# Reworking a Three-Helix Minibinder Against an SHS2 Domain-Containing Protein

The target is an SHS2 domain-containing protein, and the sequence used here may be only one domain of it. The binder is a 90-residue minibinder with three helices.

Target sequence: MVKGFFRRKVDTVLGVDINEAGIKLVELGRSASGYTVQGYATQALPARAVVDGTLLDLEGIGLALQQALSRLHTSARQAAIAVSGSSVITRVIEMEAGLSDDEMASMILMEADQYIPYPLEEMALDFQVRGPSAADPKRVEVLLAACLKEQVEAREAVLALAGLVPRVVDVEGFALARASSQDFASFTPGRRVDGAQWAVDAQGMGVACGLALRSFAG

Starting binder sequence: MDREDRRQLLQALRALFRLADEWRALRDSGGSGRRRSIFFRSDKKSFRRLFEILARIALRAIARETSDPEEIEAARRFLEDLYDRVLDAD

The target's site combines several surfaces. Helices supply Leu58, Glu59, Leu63, Leu109, Glu153, Glu156, Ala157, Ala160 and Leu161, among others. A strand contributes Ala124, Leu125 and Asp126, and the N-terminal loop lies nearby. The site is therefore largely greasy, with acidic residues set around it.

In the starting model, binder helix 1 uses Gln11, Ala15 and Arg18 near the target's Leu161 and Ala160. Helix 2 places Ile38, Phe39 and Phe40 against Leu109, Leu125 and Val152. Helix 3 adds Leu50, Ile53, Leu54 and Ile57, plus salt bridges from Arg49 to Glu153 and from Arg60 to Glu59.

No laboratory test stands behind any of this: the structures and the effects on binding are all computed. Each round changes the reference, meaning the best design so far, and a mutation is kept only if the variant is predicted to beat it.

## Round 1: Glu4→Ile + Ala15→Trp + Gly31→Trp

What the Glu4→Ile + Ala15→Trp + Gly31→Trp variant does to binding, relative to the reference, is predicted to be a reduction. In the reference, Glu4 only grazes the target's Leu63, Ala15 sits against Ala160, and Gly31, in a loop, has no lasting contact. The variant's placement is uncertain, so its new contacts cannot be read. Trp is far bulkier than Ala, which may be a problem at position 15, but the three mutations are not separated. The reference stays.

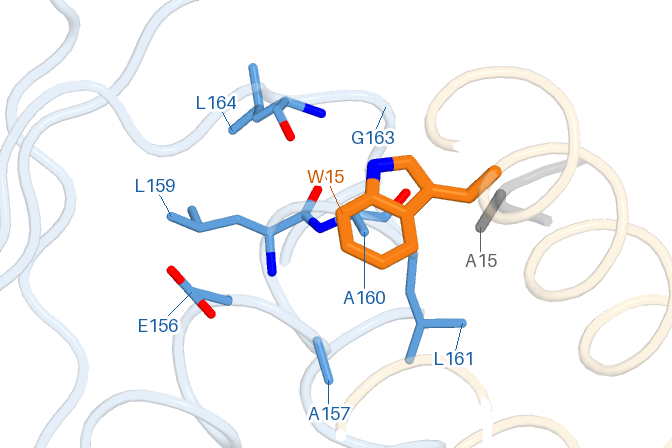
Close-up of Ala15→Trp laid onto the earlier design's pose, with the old side chain gray, the new one orange and target residues blue, including Glu156, Ala157, Ala160 and Leu161. These views use one predicted model apiece and draw its polar contacts as dashes; the discussion ignores those that don't recur across predictions.

## Round 2: Arg18→Gln + Phe39→Ile + Ile57→Tyr

In silico, the affinity of the Arg18→Gln + Phe39→Ile + Ile57→Tyr variant declines sharply relative to the reference. Before the change, Arg18 rests on the target's Gly163, Phe39 on Leu109 and Leu125, and Ile57 on Leu58 and Glu59. The model cannot place the variant reliably, and this round alone cannot say which mutation does the damage. The reference is unchanged.

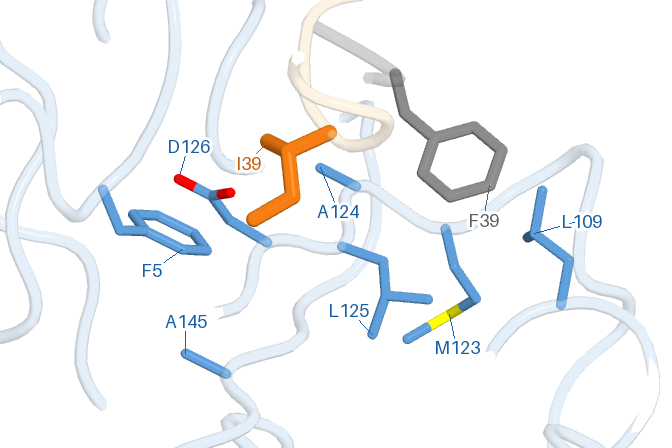
Close-up of Phe39→Ile, with target residues including Leu109, Ala124, Leu125 and Asp126.

## Round 3: Phe39→Ile

The Phe39→Ile variant shows poorer predicted binding, though the drop is smaller than in round 2, where the same mutation had company. Phe39, on helix 2, packs against the target's Leu109 and Leu125; where Ile39 would settle is unclear. Ile is still hydrophobic, so its different size or shape is a likelier cause than polarity. The reference keeps Phe39.

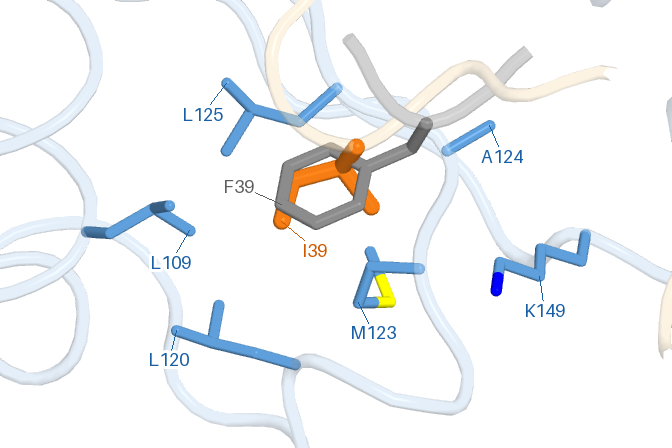
Close-up of Phe39→Ile, with target residues including Leu109, Met123, Ala124 and Leu125.

## Round 4: Arg36→Gln

Under the Arg36→Gln variant, interaction with the target is predicted to be essentially unaffected. Arg36 makes only a slight contact with the target's Asp126, and Gln36 makes an equally slight one with Arg167. The binder shifts in the model: Phe39 gains packing on Val152 and Val169, while Ile38 loses Leu109 and Phe40 loses Val152. These gains and losses may roughly cancel. With no predicted advantage, the mutation is not carried forward.

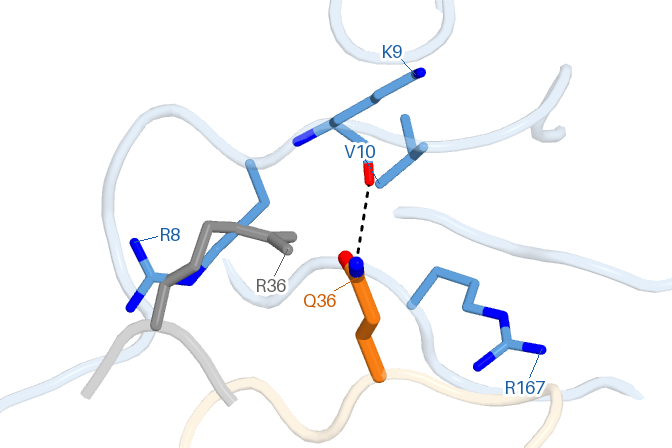
Close-up of Arg36→Gln, the old binder laid onto the new pose, with target residues Arg8, Lys9, Val10 and Arg167.

## Round 5: Ser37→Arg

It is through Ser37→Arg that the binder is modified, and its predicted affinity for the target falls. Ser37 has no lasting contact in the reference, and the model does not settle on a position for Arg37, so contacts do not explain the loss. One possibility is charge: the target's nearby N-terminal loop carries Lys3 and Arg7, which would repel another positive group. Ser37 remains.

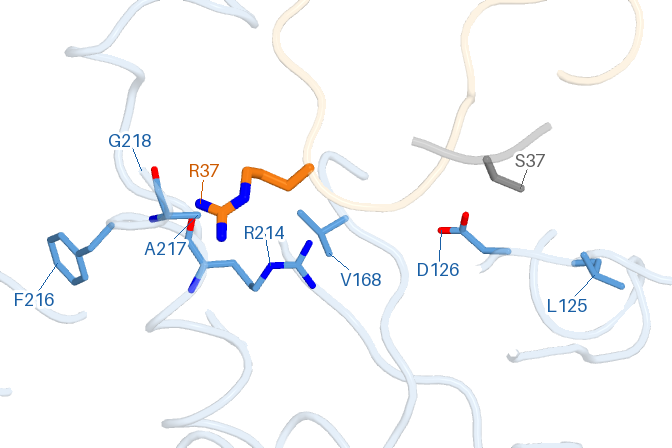
Close-up of Ser37→Arg laid onto the earlier design's pose, with target residues including Leu125, Asp126, Val168 and Arg214.

## Round 6: Ala12→Arg

Our calculations indicate that Ala12→Arg strongly disfavors complex formation with the target. Ala12, on helix 1, just touches the target's Leu161. The variant has no dependable pose, but a long, charged side chain probably suits this greasy neighborhood poorly. Ala12 stays in the reference.

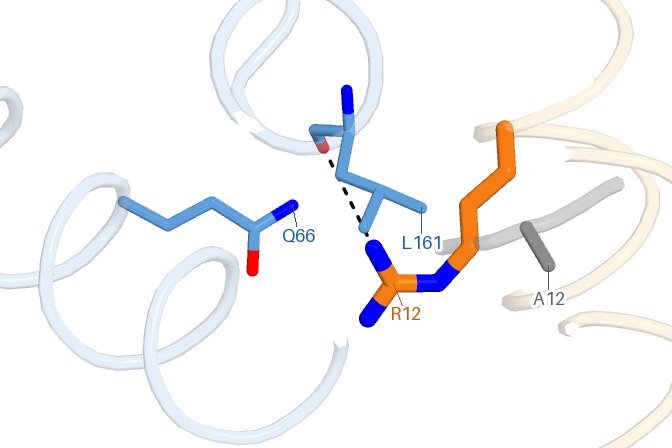
Close-up of Ala12→Arg, with target residues Gln66 and Leu161.

## Round 7: Glu4→Asp + Phe39→Tyr + Leu50→Phe

What the Glu4→Asp + Phe39→Tyr + Leu50→Phe variant does to binding, relative to the reference, is predicted to be a large reduction. Glu4 has a marginal contact with the target's Leu63, Phe39 packs on Leu109 and Leu125, and Leu50, on helix 3, packs on Glu156 and Ala157. The new arrangement is not resolved with confidence. Since the three mutations arrive together, the loss cannot be assigned to any one of them. None is kept.

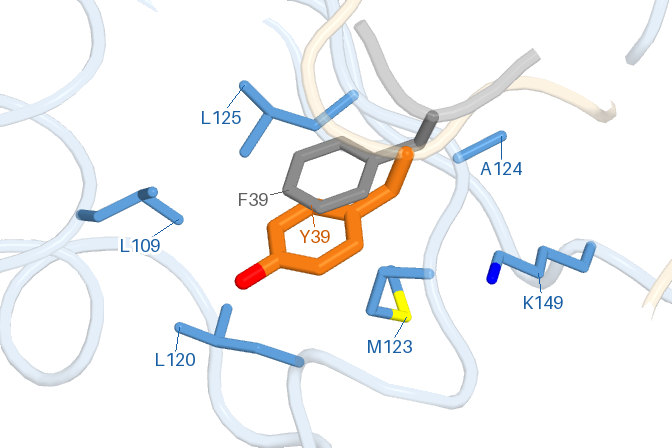
Close-up of Phe39→Tyr, with target residues including Leu109, Met123, Ala124 and Leu125.

## Round 8: Arg49→Tyr

In silico, the Arg49→Tyr variant's affinity declines greatly relative to the reference. Arg49, on helix 3, packs against the target's Glu153 and forms a salt bridge with it. Tyr has no positive charge, so losing that ionic pairing is a plausible cause, although the variant's own pose is uncertain. Arg49 is retained.

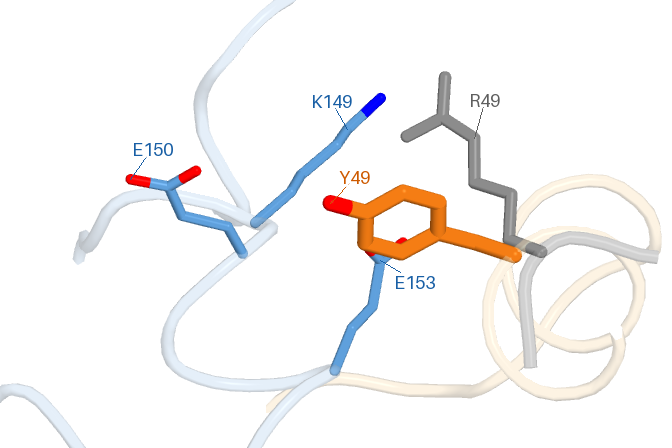
Close-up of Arg49→Tyr, with target residues Lys149, Glu150 and Glu153.

## Round 9: Ala15→Phe

The Ala15→Phe variant shows much poorer predicted binding. Ala15 lies against the target's Ala160, a meeting of two small side chains. Phe15 cannot be placed confidently, but its bulk may be too much for so close a contact. The reference keeps Ala15.

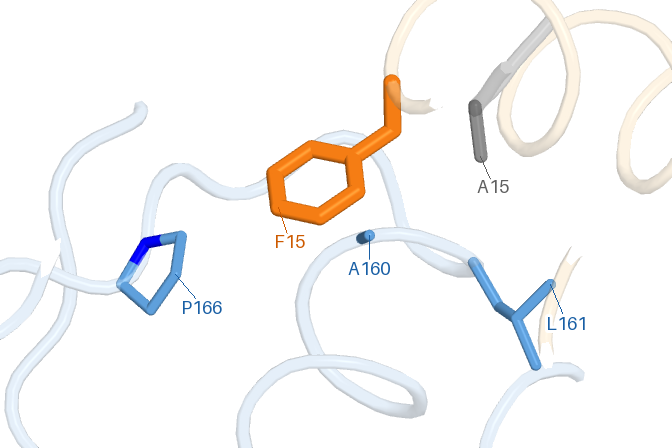
Close-up of Ala15→Phe, with target residues Ala160, Leu161 and Pro166.

## Round 10: Ile53→Trp

Under the Ile53→Trp variant, interaction with the target is predicted to be strongly disfavoured. Ile53, on helix 3, packs on the target's Glu153. No trustworthy position emerges for Trp53, so the reason is an inference: the much larger ring system may not fit where Ile does. Ile53 stays.

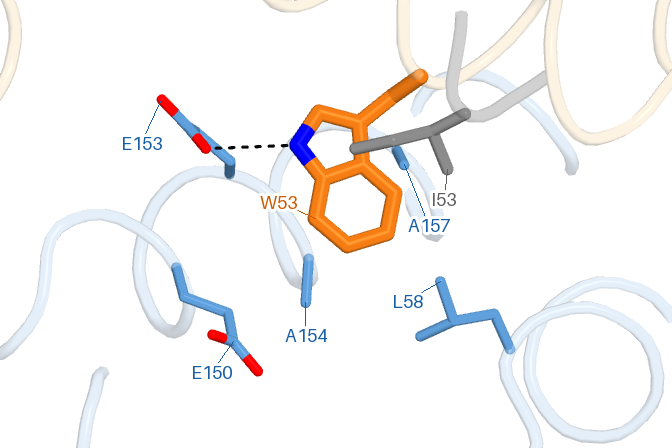
Close-up of Ile53→Trp, with target residues including Leu58, Glu153, Ala154 and Ala157.

## Round 11: Leu54→Trp

It is through Leu54→Trp that the binder is modified, and its predicted affinity for the target falls steeply. Leu54, also on helix 3, packs on the target's Ala157 and Leu161. Trp54 is hydrophobic too, so size is again the likelier difficulty, though the model offers no firm pose to confirm it. Leu54 is kept.

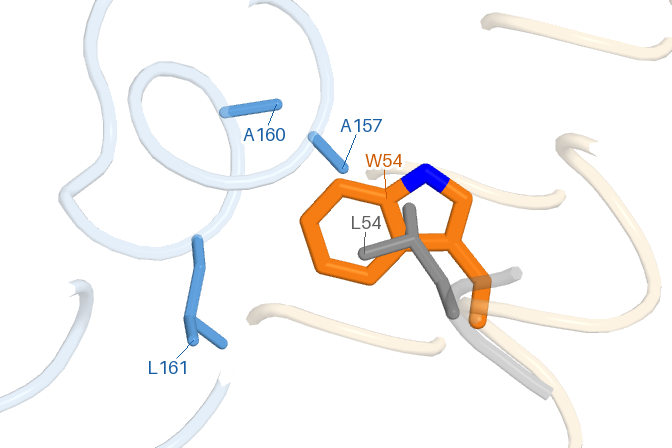
Close-up of Leu54→Trp, with target residues Ala157, Ala160 and Leu161.

## Round 12: Ala12→Val + Ala15→Gly + Ser37→Arg

Our calculations indicate that Ala12→Val + Ala15→Gly + Ser37→Arg strongly disfavors complex formation with the target. Ala12 brushes the target's Leu161, Ala15 packs on Ala160, and Ser37 has no lasting contact. Ser37→Arg alone, in round 5, is predicted to cost less than this set, so one or both helix 1 mutations may add to the harm. The uncertain pose does not show which. The reference stands.

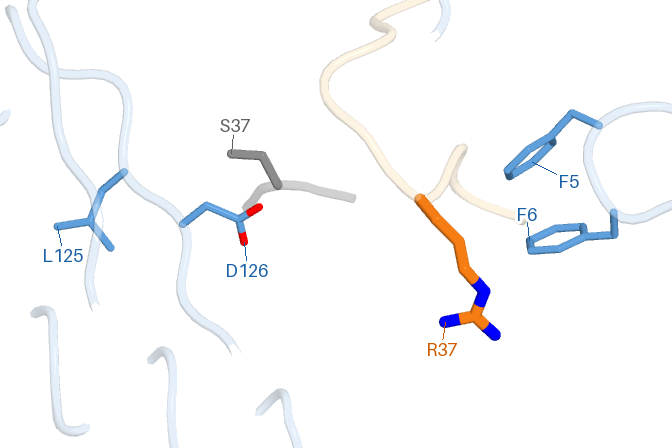
Close-up of Ser37→Arg laid onto the earlier design's pose, with target residues Phe5, Phe6, Leu125 and Asp126.

## Round 13: Arg35→Ile + Leu50→Asp + Ile53→Glu

What the Arg35→Ile + Leu50→Asp + Ile53→Glu variant does to binding, relative to the reference, is predicted to be a reduction. Arg35 has no steady contact here, while Leu50 packs on the target's Glu156 and Ala157, and Ile53 on Glu153. The variant's pose is unreliable. Putting two negative charges near acidic target residues probably causes repulsion, but the separate contributions are unknown. Nothing is carried forward.

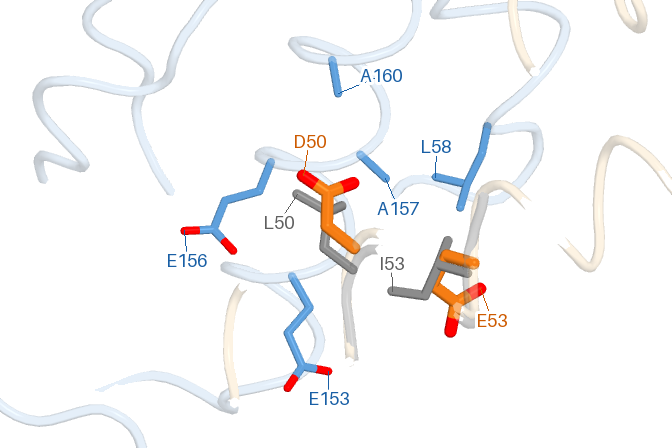
Close-up of Leu50→Asp and Ile53→Glu laid onto the earlier design's pose, with target residues including Glu153, Glu156 and Ala157.

## Round 14: Gln8→Leu

In silico, the Gln8→Leu variant's affinity improves over the reference. Gln8, on helix 1, makes only a passing contact with the target's Glu59. Leu8 packs on Glu59, Leu63 and Leu161, and after a shift in the pose binder Arg64 forms a salt bridge with Glu59. Replacing a polar side chain with a hydrophobic one likely suits the two leucines. Gln8→Leu joins the reference.

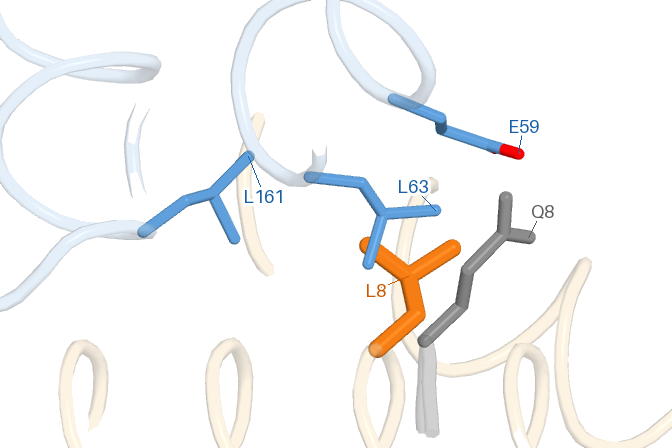
Close-up of Gln8→Leu, with target residues Glu59, Leu63 and Leu161.

## Round 15: Arg35→Phe

The Arg35→Phe variant shows poorer predicted binding than the reference that now carries Leu8. Neither Arg35 nor Phe35 holds a steady contact with the target. The pose shifts, but the listed contacts do not explain the loss. Arg35 stays.

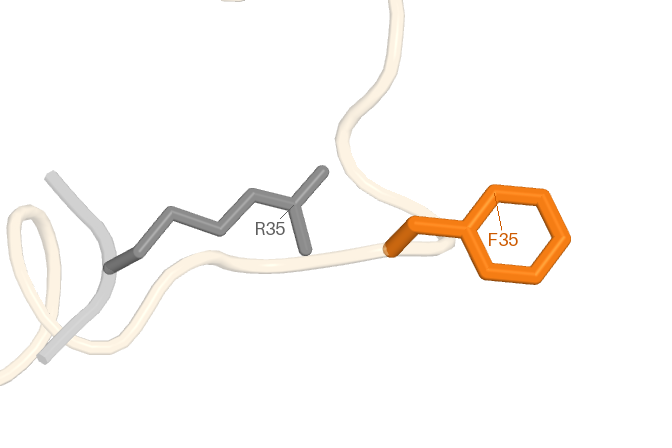
Close-up of Arg35→Phe, the old binder laid onto the new pose, with no target residue close enough to be drawn.

## Round 16: Gln11→Met

Under the Gln11→Met variant, interaction with the target is predicted to be strongly favoured. Gln11, one helical turn beyond position 8, packs on the target's Leu161. Met11 keeps that contact and adds Leu63 and Gln66. A flexible hydrophobic side chain probably matches this leucine-lined patch better than a polar one. Gln11→Met joins Gln8→Leu in the reference.

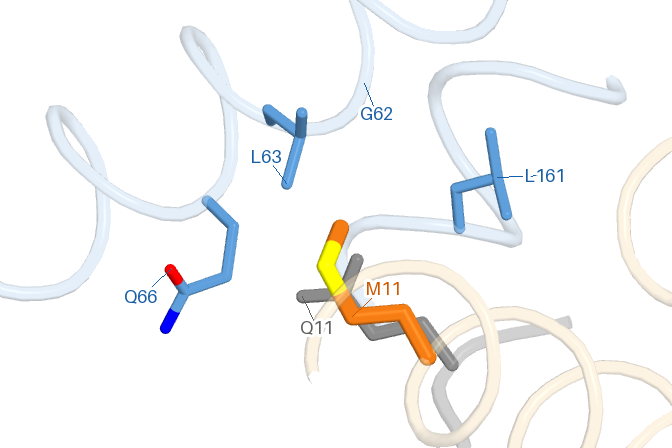
Close-up of Gln11→Met, with target residues Gly62, Leu63, Gln66 and Leu161.

## Round 17: Ser37→Asp + Ile38→Arg + Phe39→Leu

It is through Ser37→Asp + Ile38→Arg + Phe39→Leu that the binder is modified, and its predicted affinity for the target rises. In the current reference, Ser37 lightly touches the target's Leu125 and Asp126, Ile38 packs on Asp126, and Phe39 packs on Ala124, Cys147, Val152 and Val169.

Afterwards, Asp37 packs on Lys3 and forms a salt bridge with Arg7. Leu39 packs on Ala105, Leu109, Leu125 and Phe127, and its backbone hydrogen-bonds with that of Leu125. Arg38 has no steady contact. Unchanged Arg35 gains packing on Asp102, a hydrogen bond to it from the binder's backbone, and another hydrogen bond to Ser106.

Opposite charges at position 37 plausibly help, but the mutations are not tested apart. All three enter the reference.

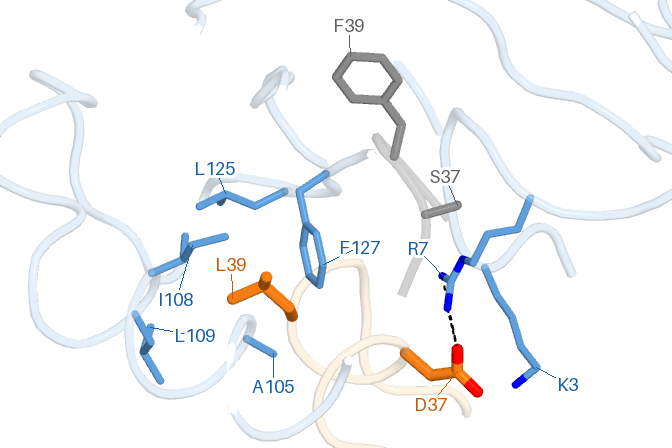
Close-up of Phe39→Leu and Ser37→Asp, the old binder laid onto the new pose, with target residues including Lys3, Arg7, Leu109 and Leu125.

## Round 18: Glu22→Gln + Arg35→Phe + Ile57→Val

Our calculations indicate that Glu22→Gln + Arg35→Phe + Ile57→Val is close to neutral toward complex formation with the target. Glu22 has no steady contact, and Gln22 only skims Val165. Phe35 gives up the hydrogen bond to Ser106 but keeps the backbone one to Asp102, and packs on Asp102, Ala105, Ser106 and Leu109. Val57 still packs on Glu59 and Leu161, as Ile57 does. Binder Arg36 also gains a backbone hydrogen bond to Asp102. Added packing may offset the lost polar contact. The reference is not replaced.

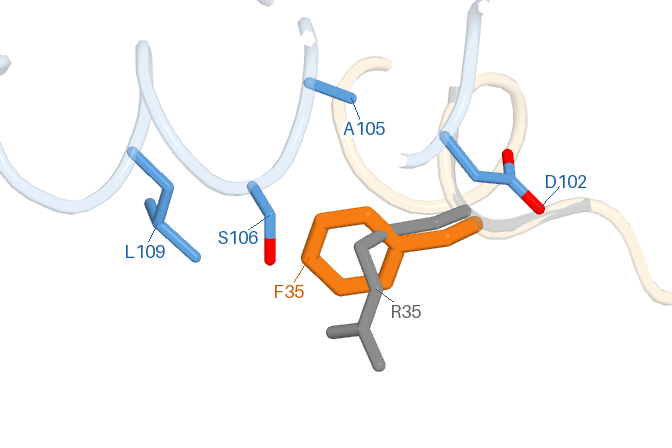
Close-up of Arg35→Phe, with target residues Asp102, Ala105, Ser106 and Leu109.

## The final design

The best design is the one from round 17, carrying Gln8→Leu, Gln11→Met, Ser37→Asp, Ile38→Arg and Phe39→Leu. It is predicted to bind far better than the starting design, and its modelled interface is confident.

Final binder sequence: MDREDRRLLLMALRALFRLADEWRALRDSGGSGRRRDRLFRSDKKSFRRLFEILARIALRAIARETSDPEEIEAARRFLEDLYDRVLDAD

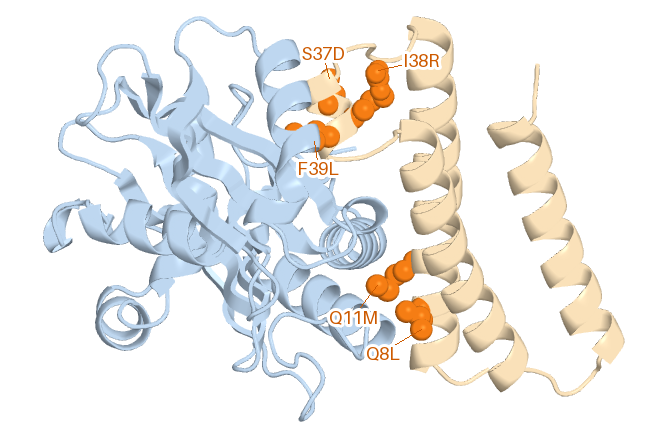
The whole final complex, with the target pale blue, the binder pale orange and the side chains that differ from the start shown as orange spheres.

## What this target wants from a binder

On helix 1, the predictions favor hydrophobic side chains at positions 8 and 11, facing the target's Leu63 and Leu161. Leu8 and Met11 each earn this in a single-mutation round. Ala15 is best left small: Phe is predicted to be very costly there, and Trp and Gly appear only in losing combinations. Arg is also a poor choice at position 12.

On helix 3, they favor keeping Arg49 to pair with the target's Glu153, and keeping Ile53 and Leu54, where Trp is strongly disfavored. Leu50 also looks worth preserving, though its replacements are tried only in groups. Acidic residues are best avoided near Glu153 and Glu156. Position 57 seems to accept Val, with the caution that it is tested only alongside other mutations.

On helix 2, Asp37 facing Lys3 and Arg7 and Leu39 facing Leu109 and Leu125 belong to a favorable set, while Arg37 and Ile39 are each unfavorable alone in the original setting. Arg38's own contribution is unknown. Position 35 depends on context: Phe is unfavorable alone in round 15, yet part of a neutral set once the helix 2 mutations are in place.

Overall, the predictions favor greasy side chains of fitting size over the leucines, positive charge beside the acidic helix, negative charge beside the basic N-terminal loop, and restraint with bulk where the helices meet closely.